Variants of a nanobody designed against a flavin reductase

The target was a flavin reductase from Micromonosporaceae, or possibly one domain of it: MTRPHAPRRPHTPMRPSFRCRSCGAEWPCSPARLALLQLYEQDRPGLMIYLAAQLTRALQDLPTVHPTLLAGRIVYWVPRRPAP

The starting nanobody, numbered sequentially along its chain like the target, was: DVQLVESGGGLVQPGGSLRLSCAASGFNISDYVMGWFRQAPGKEREFIGAIAVPLNMAYYAISERGRFTISRDNSKNTLYLQMNSLRPEDTAVYYCAAYSIERVGGVRAEEADYWGQGTLVTVSS

This is the structural model for those sequences.
Amino acid sequence: MTRPHAPRRPHTPMRPSFRCRSCGAEWPCSPARLALLQLYEQDRPGLMIYLAAQLTRALQDLPTVHPTLLAGRIVYWVPRRPAP
Amino acid sequence: DVQLVESGGGLVQPGGSLRLSCAASGFNISDYVMGWFRQAPGKEREFIGAIAVPLNMAYYAISERGRFTISRDNSKNTLYLQMNSLRPEDTAVYYCAAYSIERVGGVRAEEADYWGQGTLVTVSS
Repeated sequence: MTRPHAPRRPHTPMRPSFRCRSCGAEWPCSPARLALLQLYEQDRPGLMIYLAAQLTRALQDLPTVHPTLLAGRIVYWVPRRPAP
Repeated sequence: DVQLVESGGGLVQPGGSLRLSCAASGFNISDYVMGWFRQAPGKEREFIGAIAVPLNMAYYAISERGRFTISRDNSKNTLYLQMNSLRPEDTAVYYCAAYSIERVGGVRAEEADYWGQGTLVTVSS
């Protein structure tokens, strides 16, 4: 008996846990980080806007986690580029 | 109805300062990521920066570091852009934008949920 091919689920956060719906790790998991950097390769502002929105949601969902730890986890993992 | 209204634009000398305001109605800015853009004549709209509500955390385009500051006053439901050391190349129409925190994936900076009408800043030589 053949099983239908199932598409991979995107690595997006579940609410309210903010764990990855694909792999179960704390979001953003490593695959999510790589996918986001690739998706937003030409739109760093769009990436930062998206992550700011996710941080705001995470602060609502995880009120017992210190806000600076969430900011580091959700936003500040993004590599910075040196100023010219 | 939802509305964003920019104000504070005008004529300023090089080296001068201006503070732009963006008053929001119909929604609470604390439920959105708020951003500033500008568009000079004949150019594409350019991202300046954005601010995340709970931590007053602002992200700026690299080219604008140090001269511009984004802030907000939740009690007035208003976003601000402080511009210092203005130069003629800062002449543009300045727009504020709002992004719902409920958006998921595929968001581009230019695809805000709401845009203001713009306010003209002219930096005369």

All structures and effects on binding described here were computed, not measured.

The first step combined Y99L and R108Y in CDR3 and was predicted to be strongly deleterious. In the starting design, binder Y99 rested against target I49, while binder R108 only grazed target D43. The variant could not be placed on the target with confidence, so no new contacts could be assigned and neither mutation could be singled out. The starting design remained the parent.

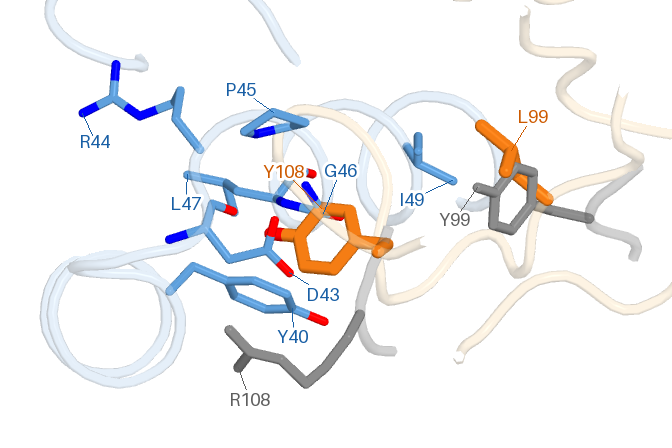
Y99L and R108Y laid onto the parent's pose near target D43, P45 and I49, with old side chains in gray, new ones in orange and target residues in blue. The close-ups each come from a single predicted structure, whose polar contacts are dashed; the text follows the consensus of the predictions, so the two can differ.

With Y59L in CDR2 and S100D in CDR3, the nanobody was predicted to bind better. The tyrosine had lain against target M48, whereas the leucine met target A52, V75 and Y76, and framework residue F47 took up the contact with M48. Binder position 100 went from a marginal contact with target A53 to no stable contact, and binder V33, M57 and I101 each lost a partner. The leucine's fit to a hydrophobic patch may explain the gain, although the mutations were not separated. Both were carried forward.

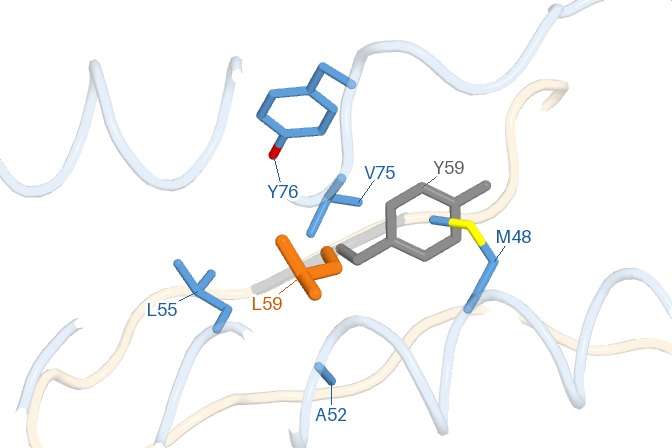
Y59L, with the old binder laid onto the new pose, beside target M48, A52, L55, V75 and Y76.

The reversion L59Y, paired with A109Y in CDR3, underperformed this new parent in silico. Binder Y59 returned to target M48, giving up the leucine's contacts, and binder F47 lost its own contact with M48. At position 109, the tyrosine lay against target D43 and P45 but lacked the alanine's backbone hydrogen bond to D43. Either change could have contributed.

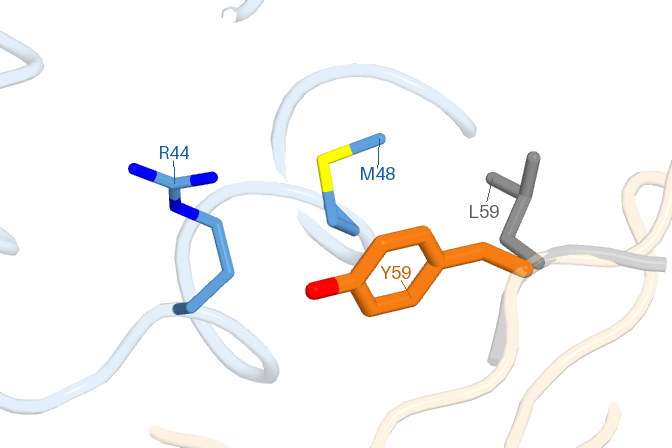
L59Y, with the old binder laid onto the new pose, beside target R44 and M48.

G105Q, in CDR3, was expected to enhance affinity. The glycine had made only glancing contact with target Y40 and Y50, and the glutamine merely brushed Y50. Elsewhere, binder E102 gained a salt bridge to target R57, while binder G106 lost a backbone hydrogen bond to target Y40. Replacing a flexible glycine may therefore have helped indirectly, by altering the shape of the loop. The parent now carried Y59L, S100D and G105Q.

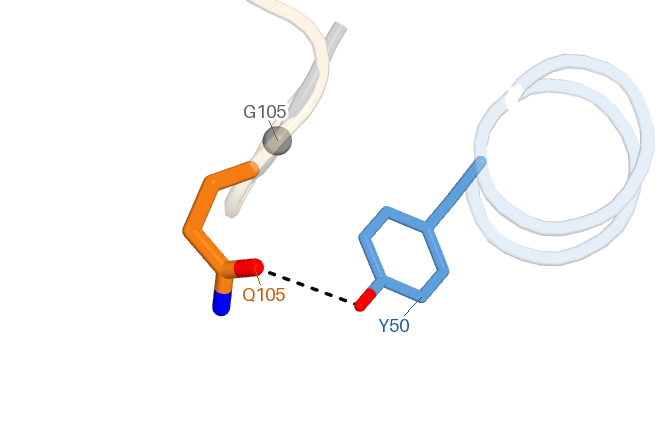
G105Q shown with target Y50.

The next step, A109V, was predicted to be deleterious. Like the alanine, the valine formed a backbone hydrogen bond to target D43 and sat against target P45, and it also pressed against D43. No lost contact accounted for the result, but a branched side chain may be hard to accommodate where the backbone comes so close to the target.

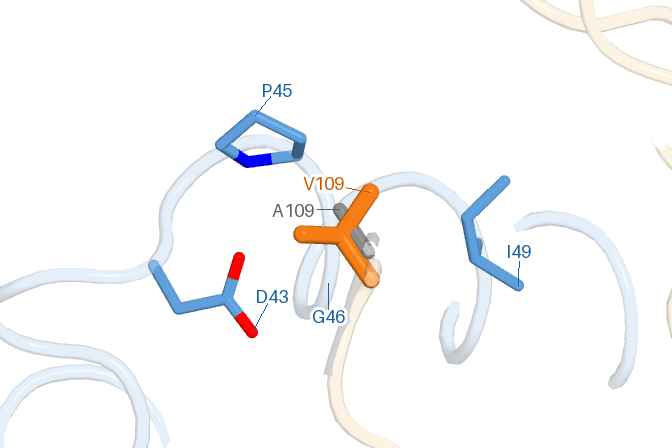
A109V beside target D43, P45, G46 and I49.

In CDR1, V33P was expected to reduce affinity sharply. The valine had covered target A52 and A53, whereas the proline touched target I49 instead. CDR2 also rearranged, gaining some contacts but losing others, including the backbone hydrogen bond from binder V53 to target T56. Proline constrains the backbone and has no amide hydrogen, which may have disturbed how both loops met the target helix.

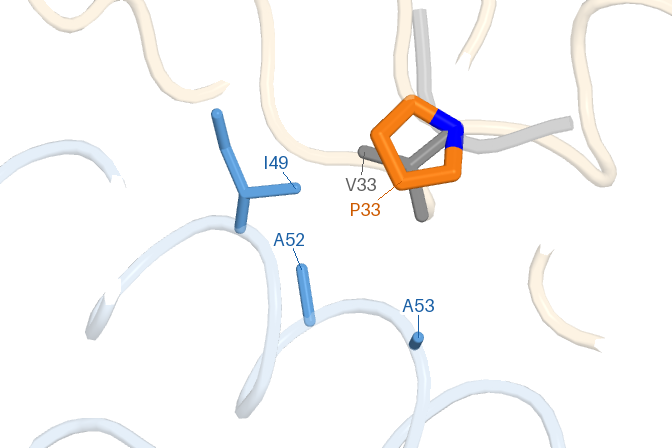
V33P with target I49, A52 and A53.

The CDR2 mutation A52F gave a variant that was predicted to bind worse. The phenylalanine had the same partners as the alanine, target A52 and L55. However, binder L59 lost contact with target A52, while binder M57 gained one with target Y76. The ring was probably too bulky for this site and displaced its neighbours.

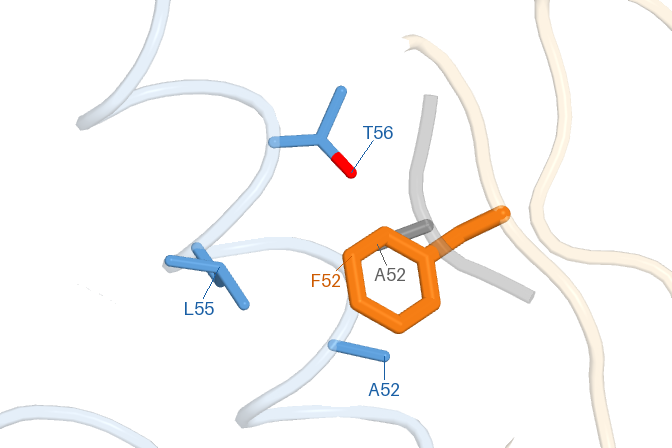
Binder mutation A52F beside target A52, L55 and T56.

Y99K underperformed the parent in silico by a wide margin. Where the tyrosine had lain against target I49, the lysine only skimmed I49 and A53. The nanobody shifted, bringing framework F37 onto target P45 and I49, and both the salt bridge from binder E102 to target R57 and the hydrogen bond from binder V53 to target T56 were lost. A flexible, charged side chain appeared to be a poor substitute for a ring on this nonpolar surface.

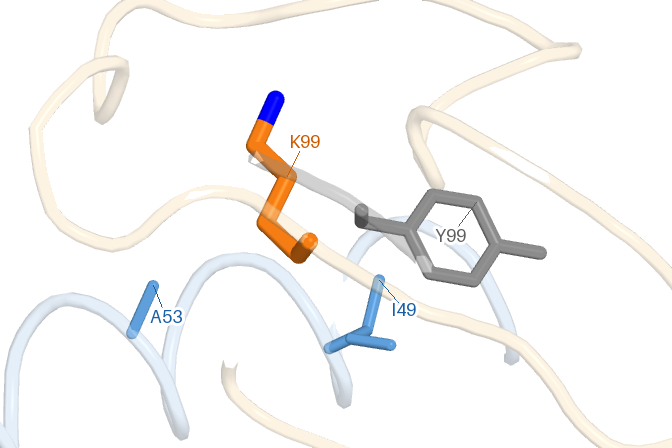
Y99K shown with target I49 and A53.

At the same position, Y99M was predicted to be highly deleterious. The methionine kept the contact with target I49 and extended to Y50 and A53, yet the pose shifted again. Binder E102 lost its salt bridge to target R57, binder V107 its backbone hydrogen bond to target Y40, and binder L59 its contact with target V75. Hydrophobicity alone thus seemed insufficient to hold the parent's arrangement.

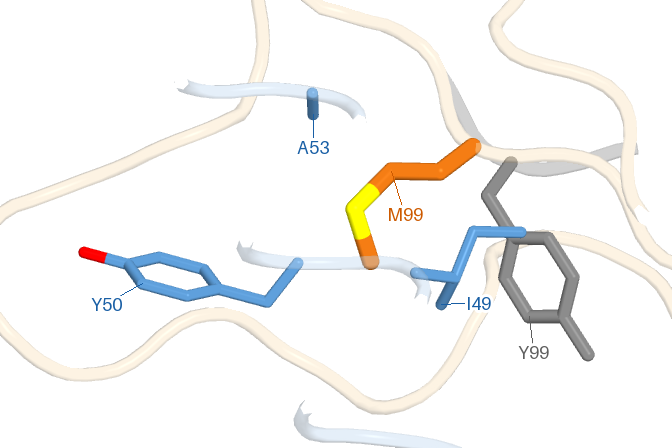
Y99M beside target I49, Y50 and A53.

Y99H was expected to reduce affinity, though less severely than lysine or methionine. The histidine stayed against target I49 without a shift in pose, and the only contact lost was between binder V107 and target Y50. This suggested that a flat aromatic ring helped to preserve the geometry, with the smaller, more polar histidine only partly replacing tyrosine.

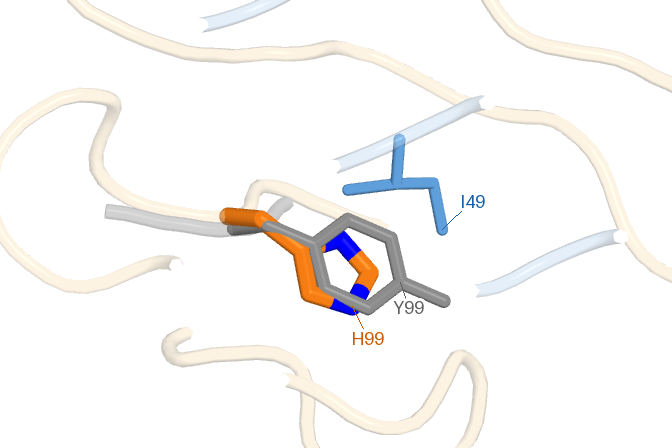
Y99H next to target I49.

Introducing M57L in CDR2 together with A109E produced a nanobody predicted to bind much worse. Binder residue 57 moved from target P67 to A71. The glutamate retained the alanine's contacts but placed a negative charge near target D43. Binder V104 gained contacts with target I49 and R57, while the binder's E102 salt bridge and its V107 contact with target Y50 disappeared. Charge repulsion was a plausible cause, but its effect could not be separated from that of M57L.

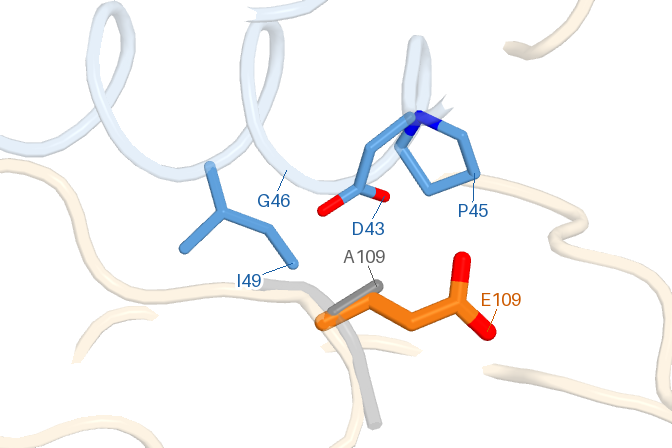
A109E with target D43, P45, G46 and I49.

Y99L, now tested alone, was expected to reduce affinity greatly. The leucine still touched target I49, but the nanobody shifted and its F37 again moved onto target P45 and I49. The salt bridge to target R57 and the hydrogen bond from binder V107 to target Y40 were both lost. As with methionine, keeping the local contact did not preserve the wider interface, consistent with a need for the ring.

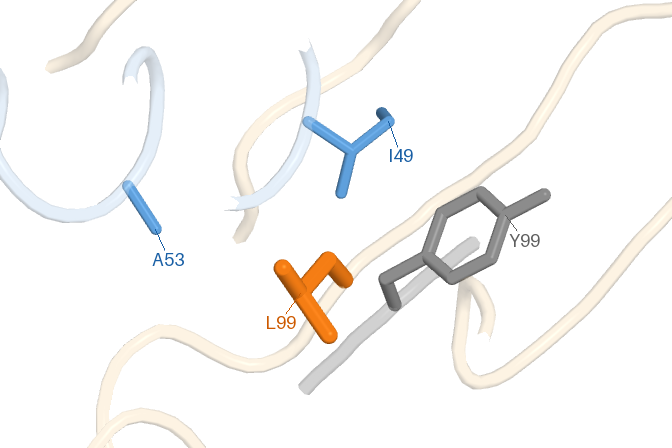
Y99L beside target I49 and A53.

The A109L variant underperformed markedly in silico. The backbone hydrogen bond to target D43 and the contact with target P45 both survived, but other parts of CDR3 changed. Binder E102 parted from target R57 and binder V107 from target Y50, although binder G106 gained a hydrogen bond to target Y40. Since leucine is uncharged, extra bulk at position 109 appeared sufficient to disturb the loop.

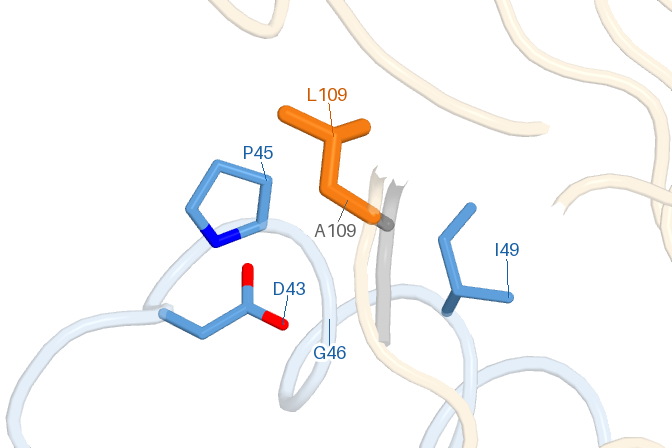
A109L shown with target D43, P45, G46 and I49.

L59F was predicted to be roughly neutral, and the parent kept its leucine. The phenylalanine retained target V75 and Y76 and exchanged target A52 for L55. An aromatic ring was therefore tolerated here. Tyrosine's different placement in earlier steps may have reflected its hydroxyl group more than its size, although those designs also differed elsewhere.

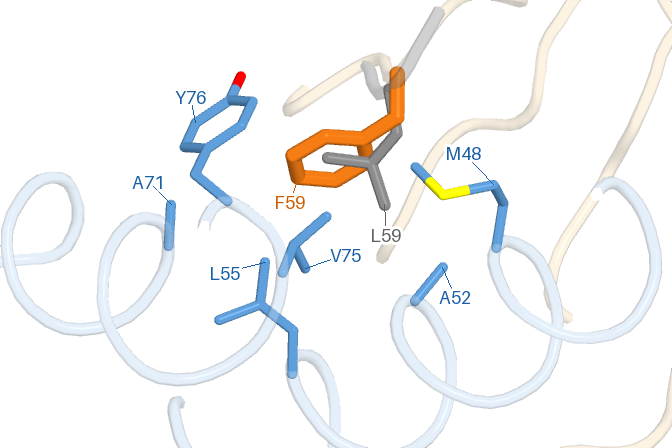
Binder mutation L59F among target M48, A52, L55, V75 and Y76.

With V33M, the nanobody was predicted to bind far worse. The methionine kept the valine's contacts with target A52 and A53 and added I49. Despite some further gains, the binder lost the V53 hydrogen bond to target T56, the E102 salt bridge to target R57 and the V107 contact with target Y50. The longer side chain may have pushed the surrounding loops out of position.

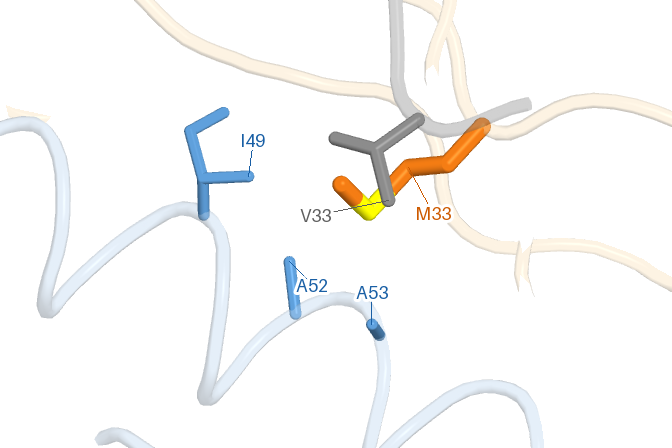
V33M beside target I49, A52 and A53.

A58T, in CDR2, underperformed the parent in silico. The alanine had scarcely reached target Y76, whereas the threonine variant formed a backbone hydrogen bond to it. The salt bridge from binder E102 to target R57 was lost, however, which may have outweighed the new bond. The local contacts did not explain this change in another loop.

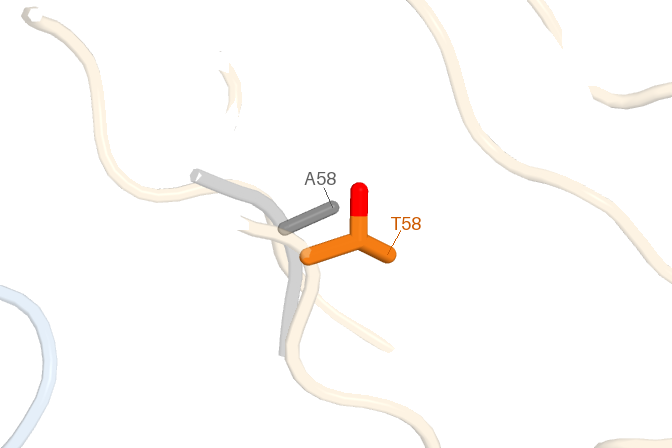
A58T, with no target residue close enough to be drawn.

The neighbouring mutation M57Y was expected to reduce affinity. The methionine had rested on target P67, but the tyrosine made only slight contact with target P67, T68 and Y76. In CDR3, the salt bridge to target R57 and the V107 contact with target Y50 were again lost. A rigid ring may have followed this surface less well than flexible methionine.

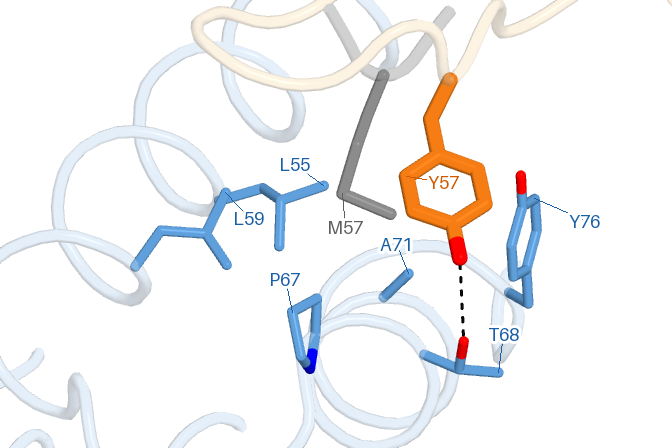
M57Y with target P67, T68, A71 and Y76.

A52V was predicted to be beneficial and was retained. The valine contacted target A52 and L55, just as the alanine had, so no new partner explained the gain. Taken with the result for phenylalanine, this suggested a small hydrophobic space that valine filled more completely than alanine without crowding it.

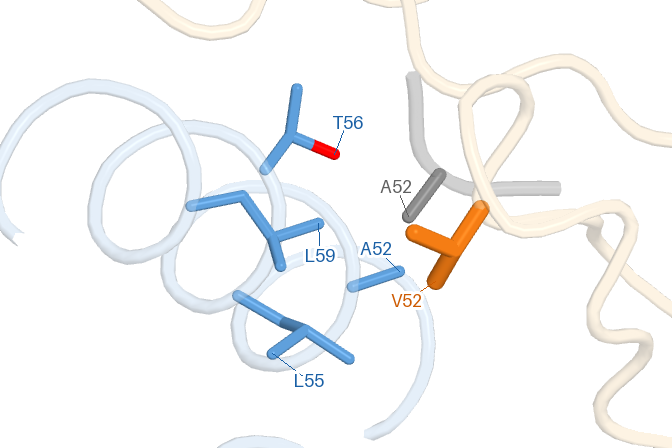
Binder mutation A52V beside target A52, L55, T56 and L59.

The best design in the series carried A52V, Y59L, S100D and G105Q. Its interface was modelled with confidence, and it was predicted to bind far better than the starting nanobody. Its sequence was: DVQLVESGGGLVQPGGSLRLSCAASGFNISDYVMGWFRQAPGKEREFIGAIVVPLNMALYAISERGRFTISRDNSKNTLYLQMNSLRPEDTAVYYCAAYDIERVQGVRAEEADYWGQGTLVTVSS

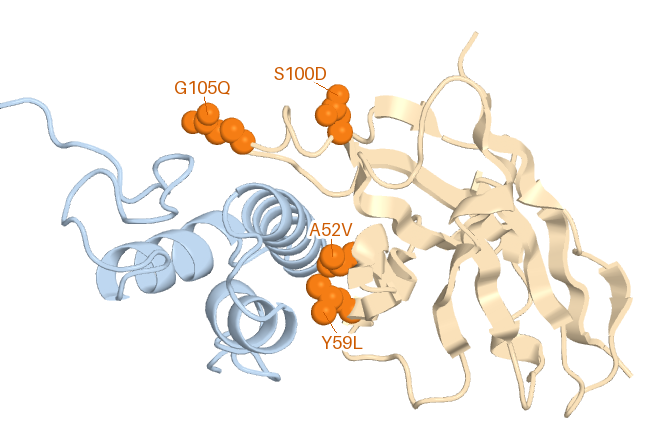
The whole final complex, with the target in pale blue, the binder in pale orange and side chains that differ from the start as orange spheres.

Overall, the predictions favored a closely fitted hydrophobic surface against the target's helical residues from P45 to L59, supplied largely by binder V33, F47, V52, P54, Y99, I101 and V104. Of the side chains tried, they preferred tyrosine at binder position 99, compact valines at 33 and 52, methionine at 57, and leucine or phenylalanine at 59, facing target V75. Polar contacts completed the interface: salt bridges from binder E102 to target R15 and R57 and from binder R108 to target D43, and backbone hydrogen bonds from binder V107 and A109 to target Y40 and D43, respectively. Glutamine was favored over glycine at binder position 105, whereas the contribution of D100 was never isolated.

The predictions disfavored nonaromatic residues at binder position 99, proline or methionine at 33, large rings at 52 or 57, and threonine at 58. Every variant with a residue larger than alanine at 109 also fared worse, including the one that placed an acid beside target D43. Added local contacts often came with losses elsewhere, so the favored side chains were those that fitted their own site while leaving CDR3 seated against target Y40, Y50 and R57.